# Mutating a nanobody at its interface with TusB

The nanobody covered a mixed surface on TusB, a sulfurtransferase from Gammaproteobacteria: a helix carrying glutamates and a leucine, strands presenting threonines and a tyrosine, and nearby loops including the N-terminus.

Target sequence: MILHTVNKSPFSDSSFTDCLKFCRAGSSVLLIEDGVYAGKKATHYSELIENHRDITFYALAVDVNARGLKQDISTNITLISDSEFVELTVTHHSVQSWF

Starting nanobody: EVQLVESGGGLVQPGGSLRLSCAASGFTFKLYWMYWVRQAPGKGLEWVATINNGGGYTYYVDSVKGRFTISRDNAKKSLYLQMNSLRAEDTAVYYCARDSPIGLNTIRPNLGNDYRGQGTLVTVSS

Backbone model:
């Protein structure tokens, strides 16, 4: 039960795709900072997300909004607040950061 | 404390329809995958349907595909199961379920570790 965090854009860094290789069924992935670009609709990376249907995806709402992506994020990604991020960290056994 | 309260069960003839509801409280509903499971008289728990945290993906046991529809409303913290074309084999206590803990969310729930309500009885009989 690992919460993975990804903070770099998949368009310039392999952290997101590397993270997916490590994920198992029931893993969670939280997109933060530039990592939220992995969730952008109609991209190769949103297709990867659709193909990992046994993984739960989240994105920080503040990072999505700051980049103007609120209307352009896949509906399969749940936007969360900072307090909901804290909830995720305390309910998972471990957190793995990908930077 | 996690609470799940199912409602909407009853007696219905074969071919009939029912809509089940589940009211959730005590947890951040939108973070979790949700499930319907059922238990027929004298049998173990059977997975019926799954919906992911955002509602974009749904999954069904083969015996209910095309007849049942799972849905959710995250603003109302509610889960639903629309059951059409009911058959005698659908007679069971139906439970709303949430996987526990977060990070074990899968297409099929871990039936041993799920939070469940008290259930609602569906009887399909002539």
């Amino acid at each position: 039960m690992i919460l993975h965090t990804v903070n770099k854009s998949p368009f310039s860094d392999s952290s997101f795709t590397d993270c997916l290789k490590f994920c198992r069924a029931g893993s969670s992935v939280l997109l933060i900072e530039d990592g939220v670009y992995a969730g952008k609709k109609a991209t190769h990376y949103s297709e990867l997300i659709e193909n990992h249907r046994d993984i739960t995806f989240y994105a920080l709402a503040v990072d999505v909004n700051a980049r103007g992506l609120k209307q352009d994020i896949s509906t399969n990604i749940t936007l969360i607040s900072d307090s909901e991020f804290v909830e995720l960290t305390v309910t998972h056994h471990s957190v793995q950061s990908w930077f | 404390e996690v609470q799940l309260v199912e409602s909407g069960g009853g007696l219905v003839q074969p071919g009939g329809s029912l809509r089940l509801s589940c009211a959730a409280s005590g947890f951040t509903f939108k973070l979790y995958w949700m499930y319907w499971v059922r238990q027929a008289p004298g049998k173990g728990l059977e997975w019926v349907a799954t919906i992911n945290n955002g509602g974009g993906y749904t999954y069904y046991v083969d015996s209910v595909k095309g007849r049942f529809t799972i849905s959710r409303d995250n603003a109302k913290k509610s889960l639903y199961l629309q059951m059409n074309s009911l058959r005698a084999e659908d007679t069971a206590v139906y439970y709303c379920a949430r996987d526990s803990p977060i990070g074990l969310n899968t297409i099929r729930p871990n039936l041993g570790n799920d939070y469940r309500g008290q259930g609602t009885l569906v009887t399909v009989s002539s």

Numbering runs sequentially along each chain, without an antibody scheme. All structures and binding effects came from computation, and none was measured.

## 1. L31M

Leu31 in the binder's CDR1 lay against target Tyr58, Glu87 and Leu88, with its backbone hydrogen-bonded to Tyr58. L31M left predicted binding essentially unchanged and was not kept. Methionine made the same contacts, suggesting that another flexible hydrophobic side chain could fill this spot.

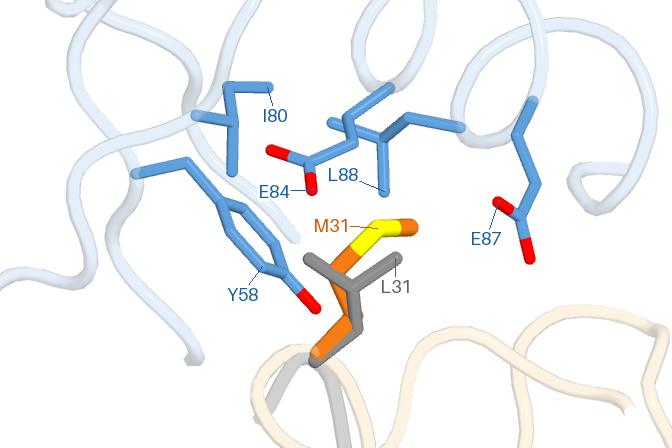
L31M near target Tyr58, Glu87 and Leu88, with the old side chain gray, the new one orange and target residues blue. Throughout, dashed lines are the polar contacts of just the one model drawn; only those that persist from model to model count as bonds in the text.

## 2. P101E/L104G

In CDR3, Pro101 grazed target Thr91, while Leu104 rested on target Met1. P101E/L104G was a predicted gain for binding and became the working design. Glu101 still grazed Thr91, and Gly104 only brushed Met1. These contacts do not explain the gain, and neither mutation can take the credit alone.

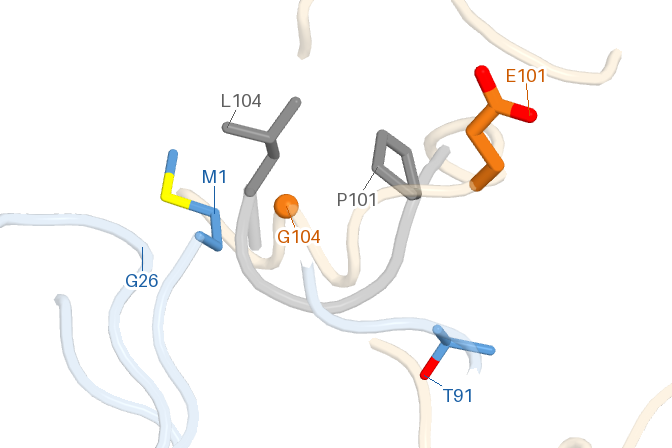
P101E/L104G with target Met1, Gly26 and Thr91.

## 3. K30S

Lys30 in CDR1 leaned on target Thr78, hydrogen-bonded to the Leu79 backbone and formed a salt bridge with Glu84. With K30S, modelled binding worsened, so lysine stayed. Serine managed only a hydrogen bond to Glu84, probably because it lacks both the reach to span these partners and the charge to pair with glutamate.

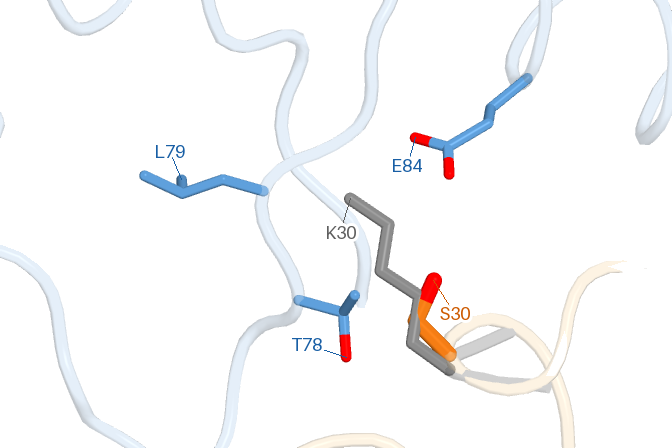
K30S with target Thr78, Leu79 and Glu84.

## 4. T28N

Thr28 in CDR1 sat against target Glu84 and hydrogen-bonded to Glu87. T28N left computed binding about the same and was set aside. Asparagine still touched Glu84 and moved its hydrogen bond there, while binder Ile102 gained contact with target Leu88. Swapping one glutamate partner for another appeared to be an even trade.

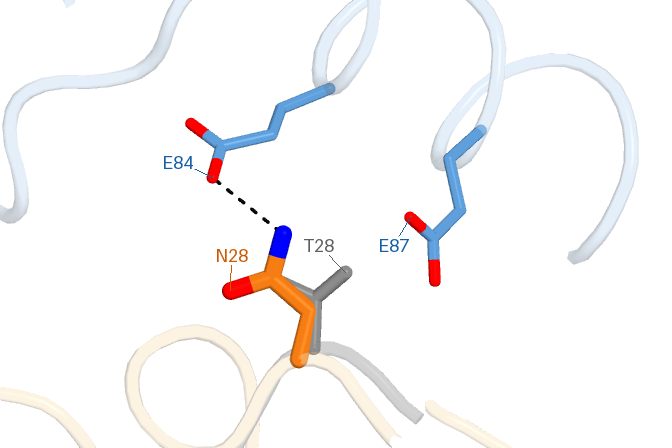
T28N with target Glu84 and Glu87.

## 5. R108Y

Arg108 in CDR3 had no consistent contact with TusB. R108Y was predicted to be binding-neutral, and arginine remained. Tyrosine found no lasting partner either, as one would expect outside the interface.

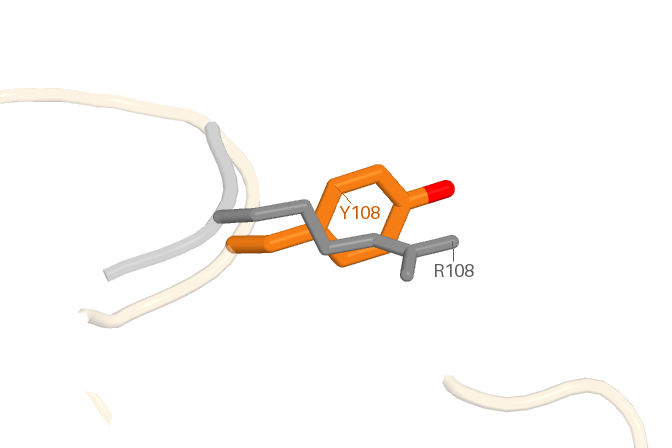
R108Y, with no target residue close enough to draw.

## 6. L31H

This mutant replaced binder Leu31, nestled among target Tyr58, Glu87 and Leu88, with histidine. Predicted binding worsened sharply, and leucine stayed. The mutant could not be placed confidently on TusB, so its contacts are unknown. Since methionine was tolerated, a rigid, polar ring may be a poor match for this largely hydrophobic patch.

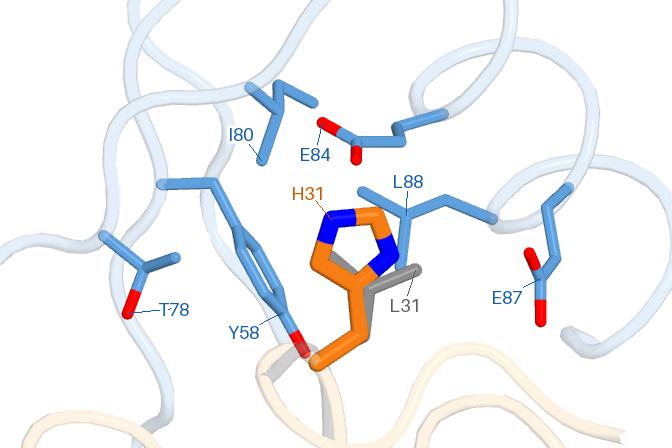
L31H laid onto the earlier design's pose, near target Tyr58, Glu87 and Leu88.

## 7. I102G

Ile102 in CDR3 lightly touched target Met1, Thr91, His92 and His93. I102G strengthened predicted binding and joined the working design. Glycine kept faint contacts with Met1, Thr91 and His92, so no new interaction accounted for the result. Losing a branched side chain may have let the loop settle more comfortably.

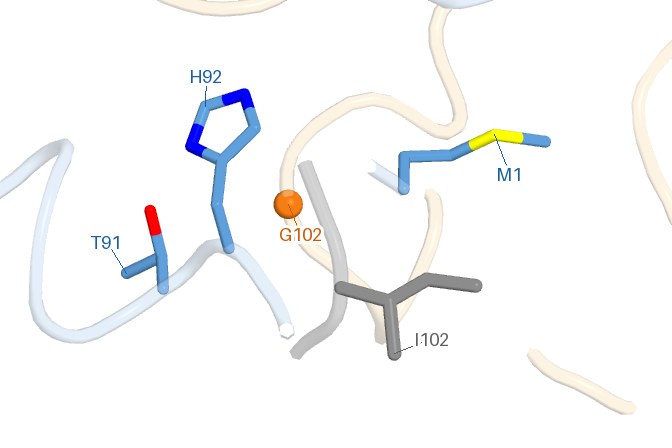
I102G with target Met1, Thr91 and His92.

## 8. Y59K

Tyr59 in CDR2 just reached target Arg53. Y59K was a loss for computed binding and was dropped. Lysine made no stable target contact, and binder Tyr57 lost its hydrogen bond to target Asn76. The Tyr59 ring may have helped position its neighbour.

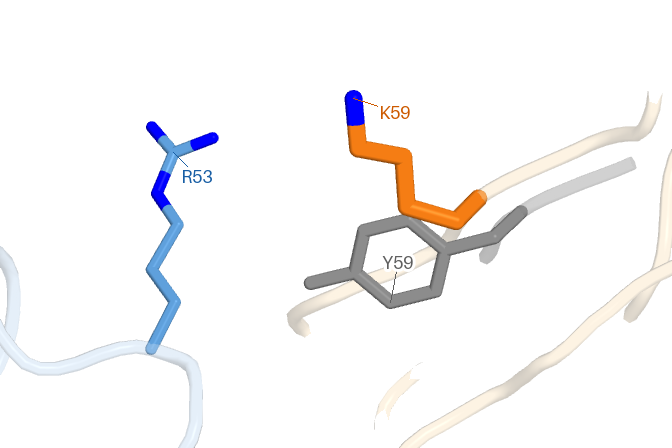
Y59K with target Arg53.

## 9. W33Y

Trp33 in CDR1 pressed against target Asp54 and hydrogen-bonded to Thr56. Modelled binding worsened with W33Y, so tryptophan was retained. Tyrosine exchanged both interactions for a hydrogen bond to the target's Arg53 backbone. Aromatic character alone seemed insufficient without the indole's shape and well-placed NH.

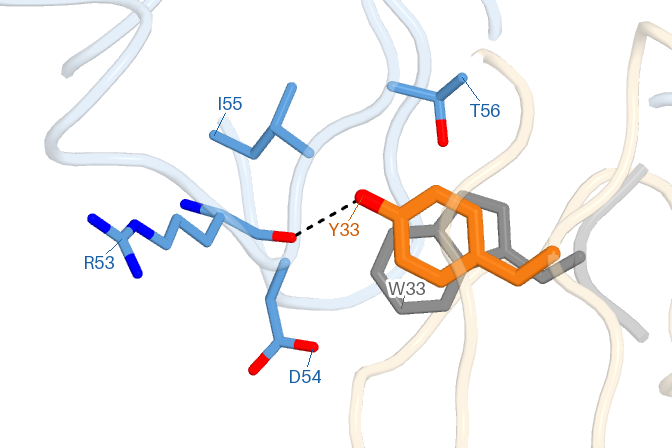
W33Y with target Arg53, Asp54 and Thr56.

## 10. Y59S

Here serine replaced binder Tyr59, which skimmed target Arg53. Y59S weakened predicted binding and was not adopted. As with lysine, the target contact faded and binder Tyr57 lost its bond to target Asn76. The shared result points to the missing ring, more than lysine's charge, as the likely cause.

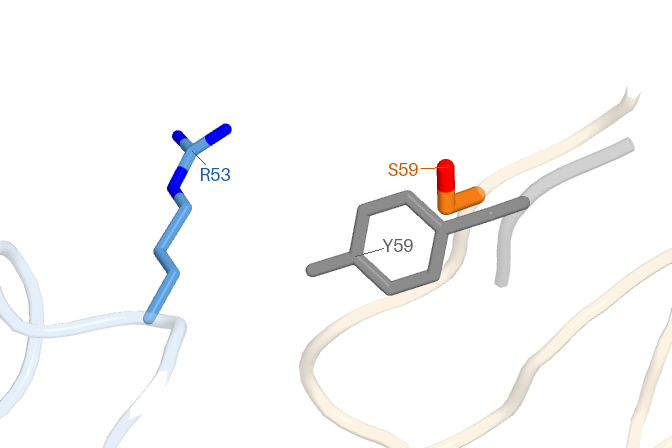
Y59S with target Arg53.

## 11. G104F

Gly104 in CDR3 made only glancing contact with target Met1. G104F was binding-neutral in the prediction, so glycine stayed. Phenylalanine settled against Met1, and binder Asn105 gained a hydrogen bond to target Tyr58. Any benefit may have been offset by the cost of accommodating the ring.

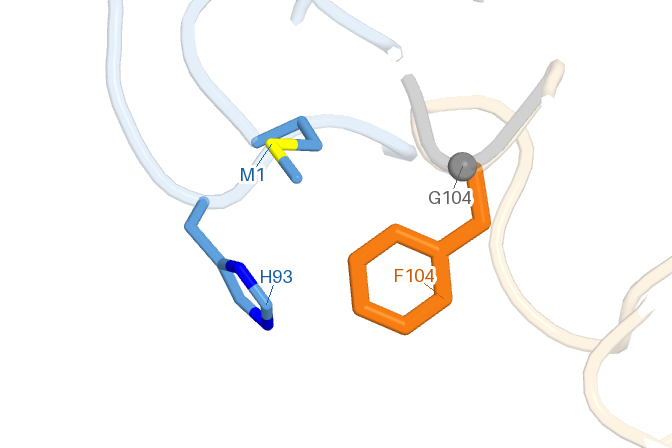
G104F with target Met1 and His93.

## 12. W33D

Aspartate took the place of binder Trp33, the partner of target Asp54 and Thr56. Computed binding became far worse, and the mutation was discarded. Asp33 scarcely reached Thr56, although binder Asn53 gained contact with it. The penalty probably exceeded tyrosine's because aspartate removed the ring altogether and put a negative charge near Asp54.

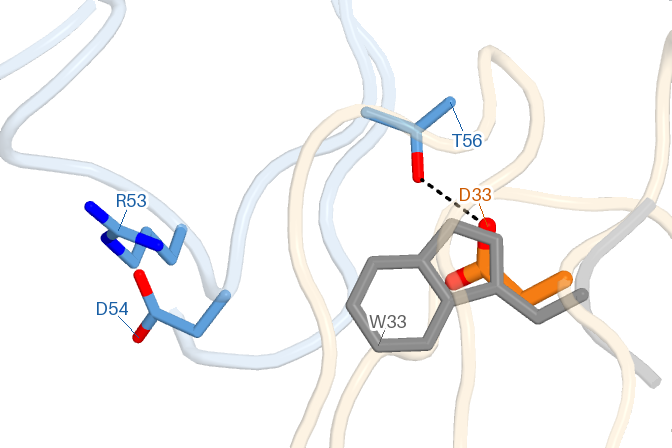
W33D with target Arg53, Asp54 and Thr56.

## 13. T106P

Thr106 in CDR3 brushed target Ala25 and Gly26. T106P strengthened modelled binding and was carried forward. Proline rested against target Asp54, while Tyr32, over in the binder's CDR1, gained contact with target Glu87 and Thr91, including a hydrogen bond to the latter. Proline restricts the backbone, so it may have shaped CDR3 in a way that seated both loops better.

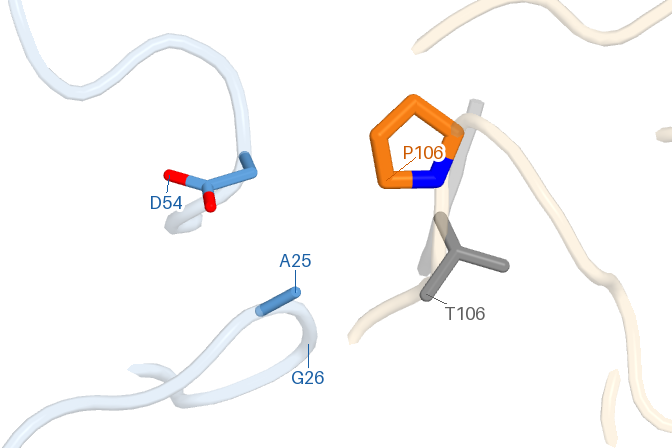
T106P with target Ala25, Gly26 and Asp54.

## 14. G104L

In the working design, Gly104 now shared a backbone-to-backbone hydrogen bond with target Gly26. G104L, restoring the starting residue, was a large predicted loss and was rejected. Leucine lacked that bond and merely grazed target Met1, Ala25 and Gly26. Binder Lys30 gained contact with target Thr78, but binder Tyr32 lost its hold on target Thr91, and binder Thr28 lost its backbone bond to target Glu87.

Bulk alone is an incomplete explanation, since phenylalanine had been tolerated before T106P. Glycine probably became important once the loop lay against Gly26.

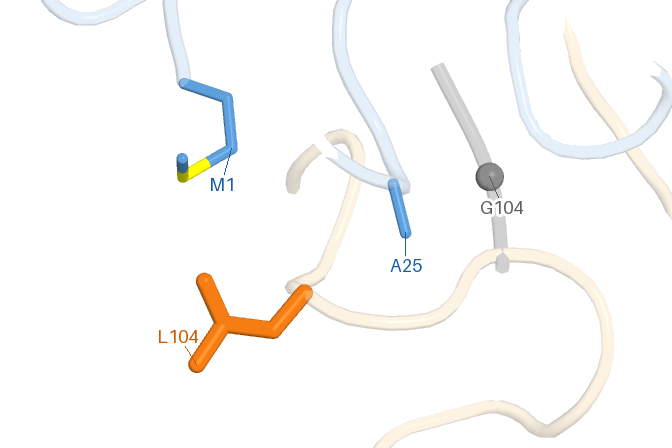
G104L near target Met1 and Ala25, with the old binder laid onto the new pose.

## 15. G103F

Gly103 in CDR3 lightly contacted target Gly26, Ser28, Thr56 and His92. Predicted binding worsened with G103F, and glycine remained. Phenylalanine lay against target Met1, but binder Tyr32 and Gly102 both lost hydrogen bonds to target Thr91. Making room for the ring likely disturbed the loop's close fit.

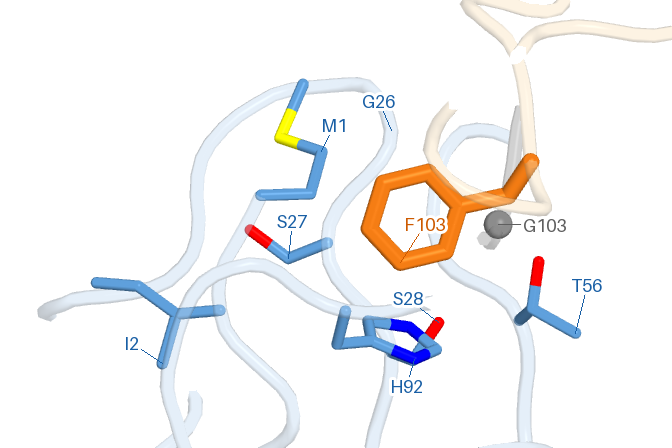
G103F with target Met1, Gly26, Ser28, Thr56 and His92.

## 16. G103P

Proline replaced the same binder glycine beside target Gly26, Ser28, Thr56 and His92. G103P greatly weakened computed binding and was not kept. Proline contacted target Leu88 and His92, and binder Lys30 and Tyr57 gained packing too. However, binder Tyr32 lost its interactions with target Glu87, as did the binder's Thr28 backbone. Both replacements suggest that this position needed glycine's small size or backbone freedom.

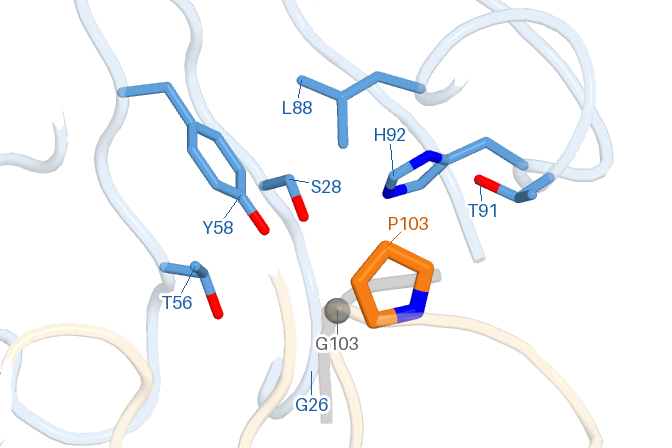
G103P with target Gly26, Leu88, Thr91 and His92.

## What TusB wants from a binder

The best design carried P101E/I102G/L104G/T106P. Its predicted binding was far better than the starting nanobody's, with moderate confidence in the modelled interface.

Final nanobody: EVQLVESGGGLVQPGGSLRLSCAASGFTFKLYWMYWVRQAPGKGLEWVATINNGGGYTYYVDSVKGRFTISRDNAKKSLYLQMNSLRAEDTAVYYCARDSEGGGNPIRPNLGNDYRGQGTLVTVSS

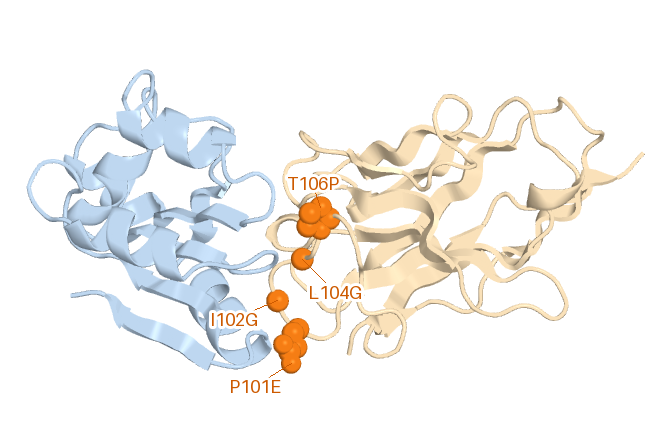
The final complex, with TusB pale blue, the binder pale orange and side chains that differ from the start as orange spheres.

In CDR1, the predictions favored a long, positive Lys30 facing target Glu84, leucine or methionine at position 31 against target Tyr58 and Leu88, and Trp33 across target Asp54 and Thr56. Position 28 accepted threonine or asparagine. Binder Tyr32 was never mutated, but its hold on target Glu87 and Thr91 tracked with better outcomes. In CDR2, Tyr59 was preferred despite little direct contact.

In CDR3, the predictions favored glycines at 102 to 104 with proline at 106, an arrangement in which the backbone hydrogen-bonded to target Thr91 and Gly26. Binder Glu101 reached the backbone of target Met1, though its contribution was never isolated. The predictions disfavored serine at binder position 30, histidine at 31, smaller or acidic residues at 33, loss of the ring at 59, and added side chains at 103 or 104 once Pro106 was in place.